Designing a minibinder against Prochlorococcus phosphoadenosine 5'-phosphosulfate reductase

The target was phosphoadenosine 5'-phosphosulfate reductase from Prochlorococcus.

Target sequence: MKKESKDNYINDLRNAAQLPQPALMKSINETSKDLEKLSPQDQLQWAFEEFDESFVVTTSFGIQSAVLLHMTKELKSSQKPKVIWVDTGYLPKETYDYAEKLTTLFELNLVIAQSPVSPARMEALNGRLWETGVQKDLDKYHQIRKVAPLEKAFSDLNVLCWASGVRKGQTQNRQSMSNIDCIRERLTLRPLLTWSKKDIFYYMEKNKLPQHPLFEQGYSTVGDWHSSGAENTNTKGRSTRFGGLSEECGIHLNT

Starting binder sequence: MILRILLHLLRHRVRRYPDGDPRSPEIRRGYEVAIRLAEPALDSPRSGEYYAEIERYLARIDAQR

Predicted starting complex, target first:
């Protein structure tokens, strides 16, 4: 007789590992429809109650970051979720100052994620990857400085769900996003997804939140110092990042 | 990790399943069975096999809605 039962078992394991995740995707879609009816604060509260220590908030300490961080401070709990910040080693001084200010003001449970490779060592081994004009080099830069350190922090903290300040209007790629999604085997929550610039402004003014120091110099987004610029007639929004080469750093994309 | 996320979302659905459908107790109970089937499989090297069985079970429950 043939080895059909052994071959079927092996094929079943292979198929299970490669199958789409219909139940997960259906559950995500239904939950997203529930969550989009809630305020951003109630969405954060839901995630913290559901995932507890496996829920974290991520931040860039950028122009609009104070909104999500203040909502995190205001959560109804005796403890607060960890806030993860990726320190690339290439941030402007103003971002480090702002991070210190908001961490103190909001009493953040801050976790700083850093590459084990210093900027100086990375440059000695690879050169200035952000300056070559080649997409592959920029991807390697982001992998070393942001993606790998973030993934390590998520693994170390057993993260199942992470919230970010992503909004639909910030980039073209963000137009198709949902309030929750599964990215690289973790659930991502986007409580501010539908907020406009006006919503951000009113929240910051109502709560008297300090703004990033570079905002008054015309910056609409801030990342690494070598890839951030003030807006002018020829550049706007996240298109000021990397000389217009990329609007996304990859941590929010399904790739 | 996927199975853990699915368990959390299934628990969310159990808590929010509407009371107006006369089949709600049976359907809710079906999802509770799915949760109990999945819990022992967490961190199992055979989690893919358990996930496939749970997927088939959930598809039957969804067909009854």

All structures here were computed models, and all binding outcomes were predicted from them rather than measured.

1. The first candidate, I5M/R15H/E49N/E55L, underperformed the starting design, the initial reference, in silico. In that reference, binder I5 lay against target L160, R186 and L187, binder R15 formed a salt bridge with target E50, and binder E55 hydrogen-bonded to the backbone of target A23. Binder E49 had no consistent partner. The candidate could not be placed reliably. Losing the two polar interactions may have hurt, but no mutation could be singled out.

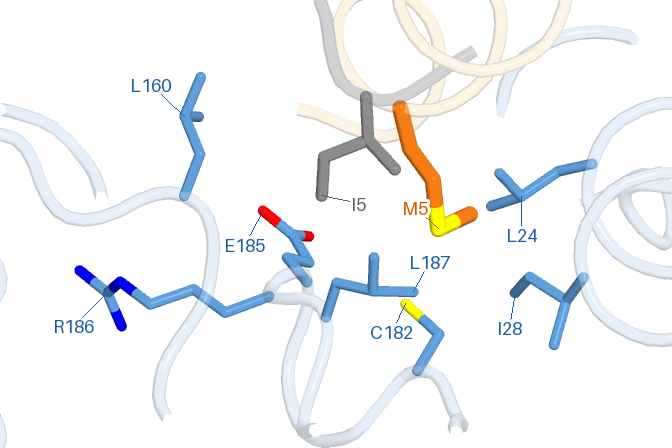
I5M overlaid on the reference pose near target L160, R186 and L187, with the old side chain gray, the new one orange and target residues blue. Dashes in these pictures mark polar contacts in a single prediction; the text counts only contacts that most of the models share.

2. Predicted affinity was also lower for I2L/L9Y/H12N/D62E. Binder L9 had rested against target S27, I28, T31 and W46, while binder H12 hydrogen-bonded to target D34 and W46. The model found no convincing arrangement for the mutant. Tyrosine may have been too bulky and asparagine too short, although their effects were not separated from those of the two conservative mutations.

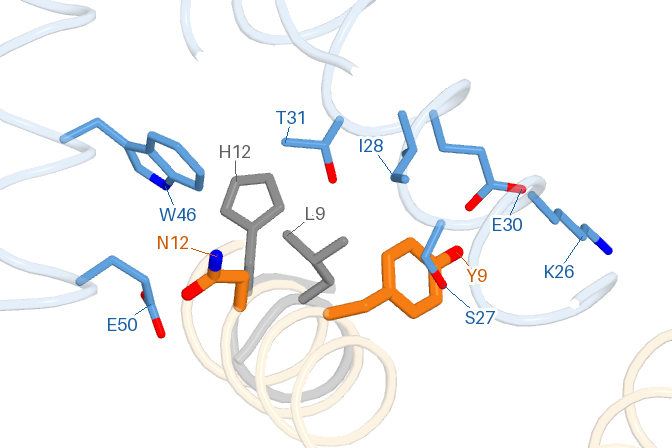
H12N and L9Y overlaid on the reference pose, with target S27, I28, T31 and W46.

3. I2E alone was predicted to bind more weakly. Binder I2 had touched target L24 and E185, and with glutamate there the binding mode became uncertain. A carboxylate would probably be poorly accommodated between a leucine and another acid.

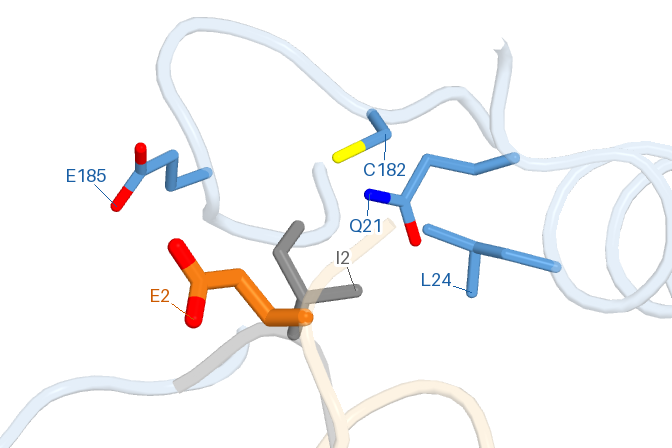
I2E overlaid on the reference pose, beside target L24 and E185.

4. A52V outperformed the starting design in silico and became the reference. The alanine, in binder helix 3, had made no lasting contact, whereas valine reached target A16. Binder E55 also gained a hydrogen bond to the backbone of target L24. The larger hydrophobic side chain plausibly filled a gap and helped seat the helix.

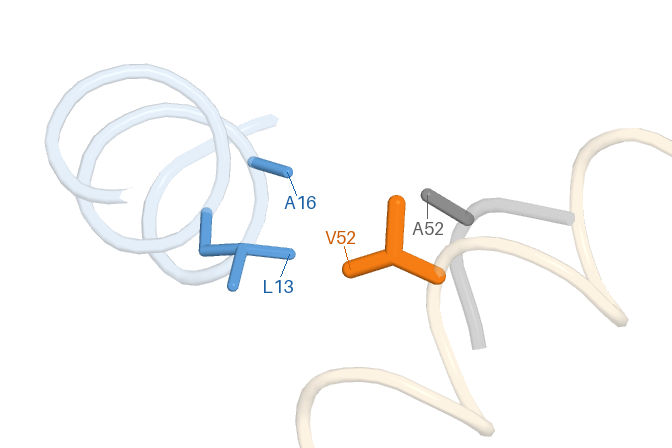
A52V with target L13 and A16.

5. R4Q left predicted affinity essentially unchanged and was not kept. Arginine and glutamine both leaned on target L160 from binder helix 1, suggesting that this contact used the aliphatic part of the side chain and did not need the charge.

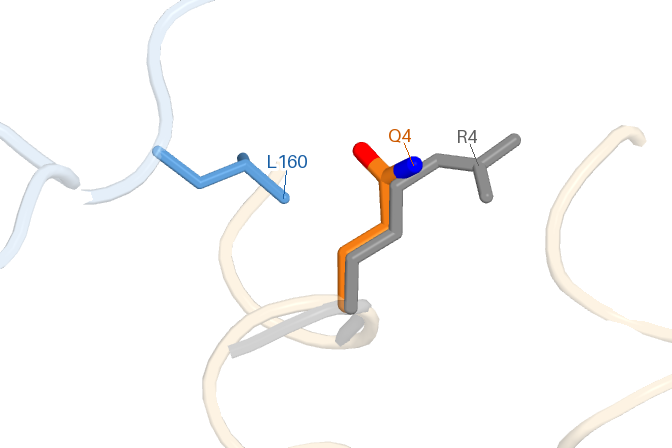
R4Q beside target L160.

6. The L6F candidate was inferior by the score. Binder L6, in helix 1, had sat against target L24, and the phenylalanine version had no dependable placement. Hydrophobicity was preserved, so the size or shape of the ring was the likelier problem.

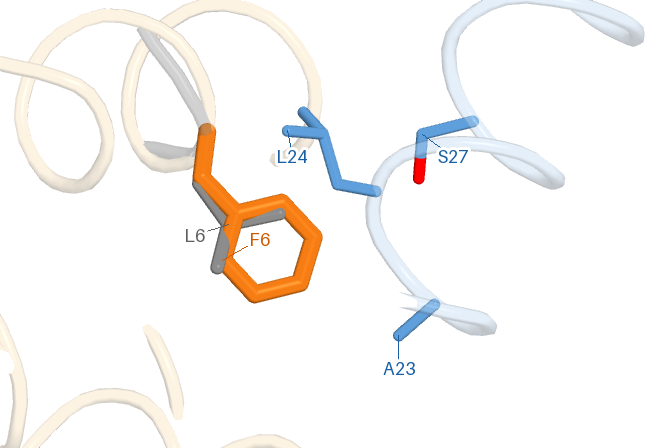
L6F with target A23, L24 and S27.

7. R13H performed about as well as the reference in silico and was not carried forward. Binder R13 had formed salt bridges with target E30 and D34, whereas histidine hydrogen-bonded to target S27. Binder E55 also picked up contact with target P22. Either the gains offset the losses, or those salt bridges contributed little.

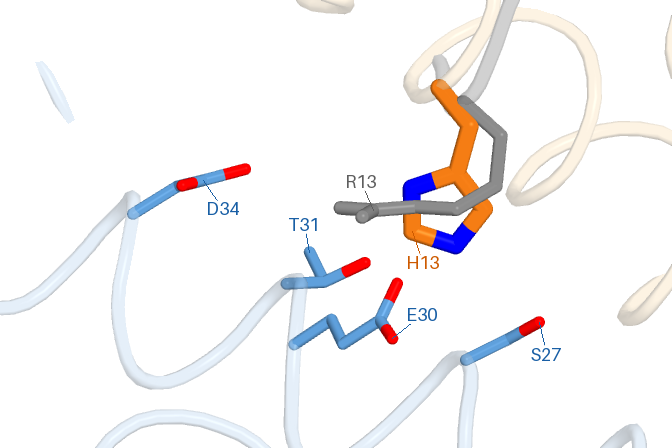
R13H among target S27, E30, T31 and D34.

8. With L6I, predicted affinity was far lower. The binder, whose L6 had met target L24, no longer settled into a credible position. Isoleucine matches leucine in volume but branches closer to the backbone, so the site appeared sensitive to shape as well as size.

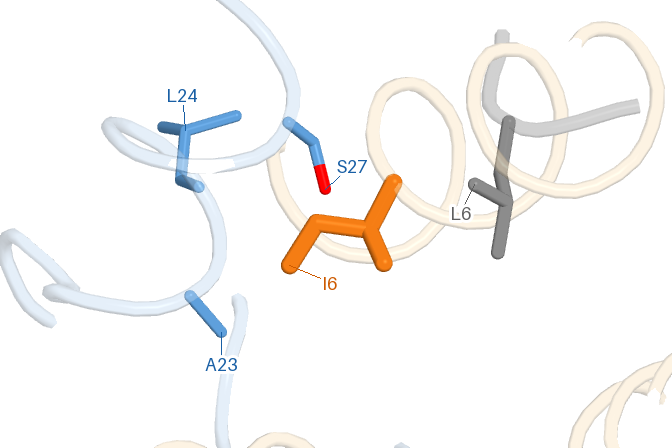
L6I with target A23, L24 and S27.

9. E55L, now on its own, underperformed in silico. Binder E55 had touched target Q21 and A23 and hydrogen-bonded to the backbone of target A23 and L24. These lie at the start of a helix, where exposed amides favor an acidic partner. Leucine's side chain cannot accept such bonds, which may explain why the complex became poorly defined.

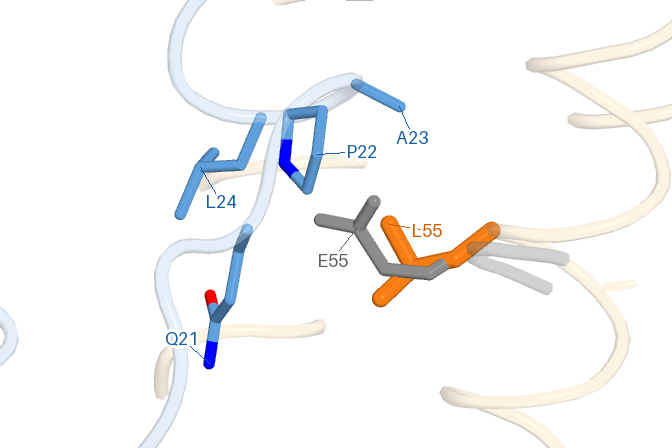
E55L beside target Q21, P22, A23 and L24.

10. I2L/R4Q/E55D/A59E was predicted to bind far more tightly and became the reference. Binder L2 kept the isoleucine's contact with target L24 and added target L19, P20 and E185, while binder Q4 stayed on target L160. Binder D55 held both backbone hydrogen bonds with a shorter side chain, and binder E59 reached target P22, which alanine had not. Elsewhere, binder E49 gained a salt bridge to target R14, and binder L9 exchanged target T31 for W46. Broader hydrophobic contact and a less flexible helix cap could both have helped, but the gain belonged to the set.

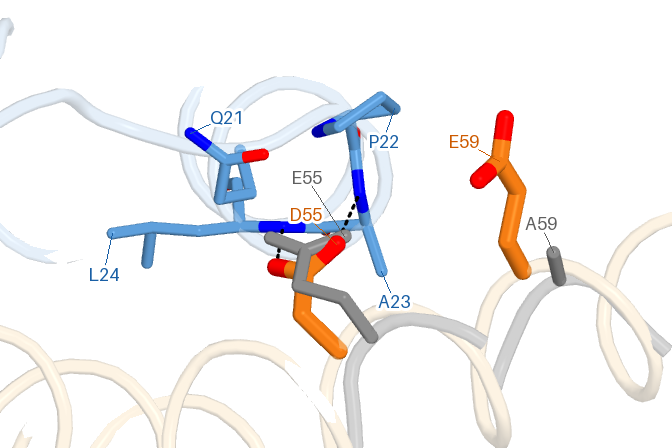
E55D and A59E with target Q21, P22, A23 and L24.

11. M1Q was level with the reference by the score and was not adopted. The binder's terminal methionine had touched target L160, E185 and R186, while glutamine retained only L160. The other contacts apparently mattered little.

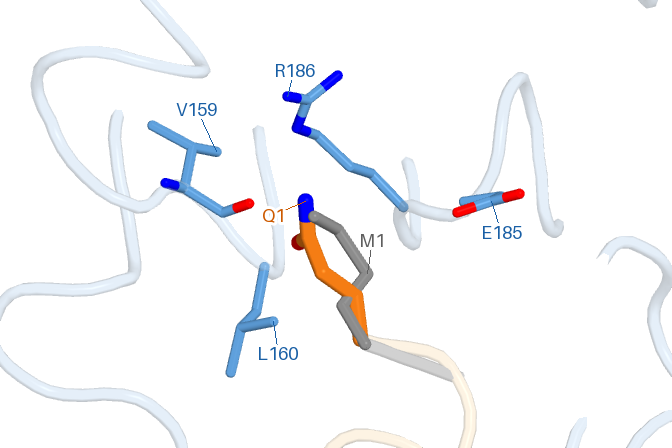
M1Q near target V159, L160, E185 and R186.

12. Predicted affinity was lower for Q4R/G48A/D55E/E59A, which undid candidate 10 except at position 2. Binder A48, like the glycine, only grazed target A17, and binder R4 and E55 preserved their positions' contacts, but binder A59 lost target P22. Binder Y51 also lost its contact with target L24 and its hydrogen bond to the backbone of target L19, and binder E53 lost a hydrogen bond to target Y9. Since R4Q had been neutral, the result hinted that D55, E59 or both were useful, though G48A could have contributed.

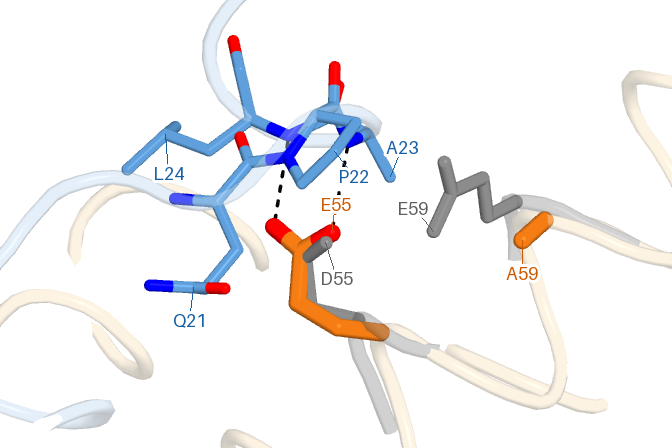
D55E and E59A with target Q21, P22, A23 and L24.

13. L6F, repeated on the newer reference, was far inferior by the score. This time the complex was interpretable: phenylalanine kept the leucine's contact with target L24 and added target A23. However, binder M1, L2 and Y51 lost contact with target E185, L19 and A17, respectively. The ring may have wedged the surfaces apart, outweighing gains such as a salt bridge between binder D62 and target K26.

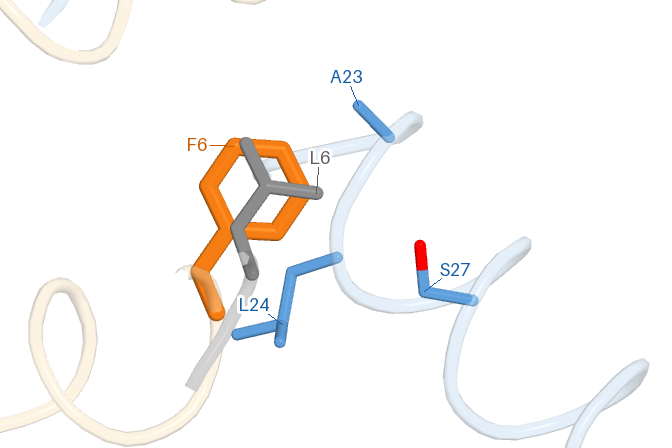
L6F beside target A23, L24 and S27.

14. L9P was predicted to bind far more weakly. Binder L9 had nestled among target S27, I28, W46 and L187, and no trustworthy complex emerged with proline. The mutation probably both removed central hydrophobic contacts and distorted helix 1, since proline lacks the amide hydrogen needed for helical hydrogen bonding.

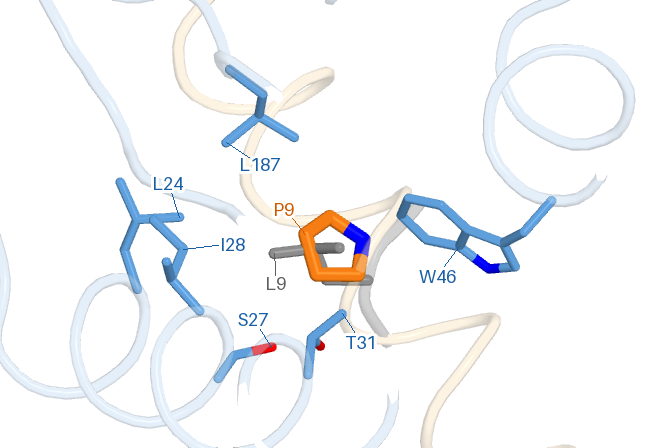
L9P among target S27, I28, W46 and L187.

15. D62N was superior by the score and became the reference. Aspartate and asparagine both lay against target K26, so the local contact did not explain the gain. Nearby, binder R16 reached target D34, and binder R23 replaced R65 in pairing with target E30 and in sitting close to the like-charged target K26. Binder Y51 lost its hydrogen bond to the backbone of target L19. The benefit may have come indirectly from the rearranged charges.

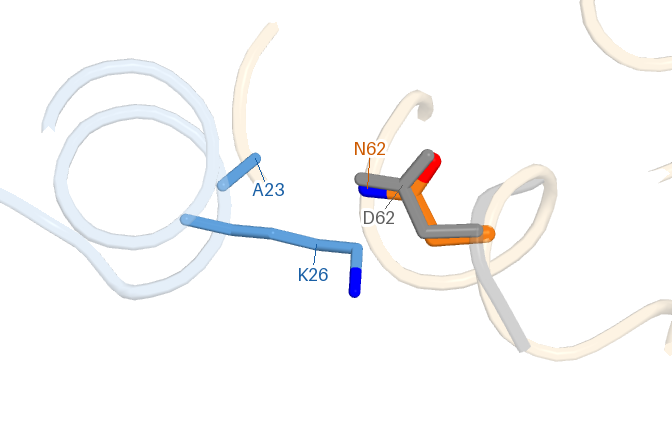
D62N with target A23 and K26.

16. I27L/Y51F/D55E/N62D underperformed by a wide margin in silico. Binder Y51 had touched target A17, Q21 and L24 and hydrogen-bonded to the Q21 backbone, whereas phenylalanine merely touched Q21. Binder position 27, in helix 2, stayed off the interface, binder E55 kept the backbone bonds, and binder D62 formed a salt bridge with target K26. Binder L2 lost target L19 and P20, and binder E49 lost its salt bridge to target R14. The missing tyrosine hydroxyl was a plausible cause, but it was not tested alone, and the favorable D62N had also been reversed.

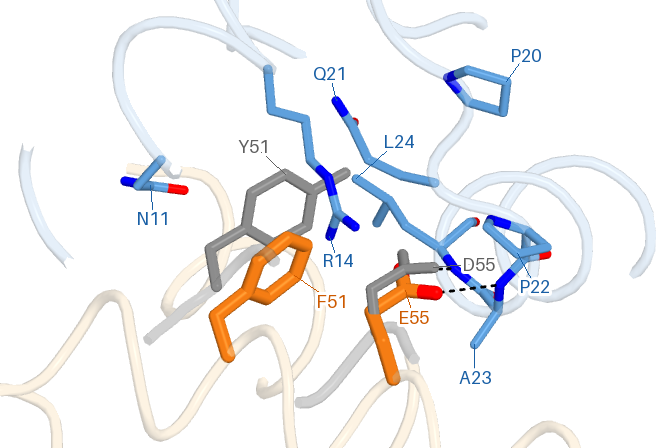
D55E and Y51F with target residues including R14, P20, Q21, A23 and L24.

The best design overall was candidate 15, which carried I2L/R4Q/A52V/E55D/A59E/D62N and was predicted to bind far more tightly than the starting design, with a confidently modeled interface.

Final binder sequence: MLLQILLHLLRHRVRRYPDGDPRSPEIRRGYEVAIRLAEPALDSPRSGEYYVEIDRYLERINAQR

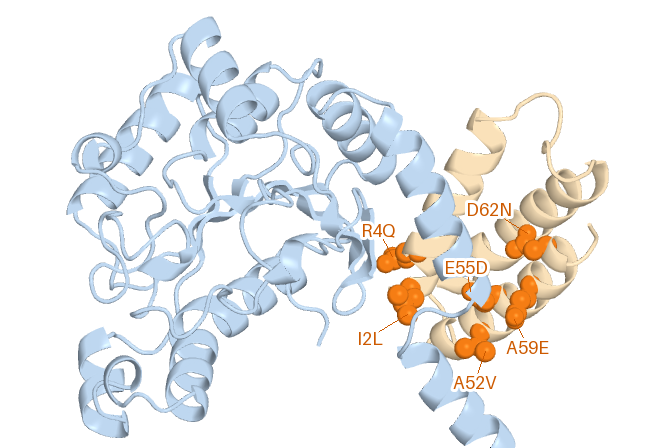
The whole final complex, with the target pale blue, the binder pale orange and side chains that differ from the start shown as orange spheres.

On binder helix 1, the predictions favored a closely fitted aliphatic face: L2 and L6 against target L24, I5 against target L160 and L187, and L9 against target I28 and W46. Binder H8, H12 and R15 added polar contacts with target E50, D34 and W46, although none was tested alone. Binder positions 1, 4 and 13 tolerated the alternatives tried.

On binder helix 3, the predictions favored valine at 52 beside target A16, a hydrogen-bond acceptor at 55 for the backbone of target A23 and L24, and neutral asparagine over aspartate at 62. Binder Y51, E59 and the choice of aspartate at 55 were supported only by combined mutations, as was leucine over isoleucine at 2. The changes to avoid in the binder, by these predictions, were an acid at 2, phenylalanine or isoleucine at 6, proline at 9 and leucine in place of the capping acid at 55.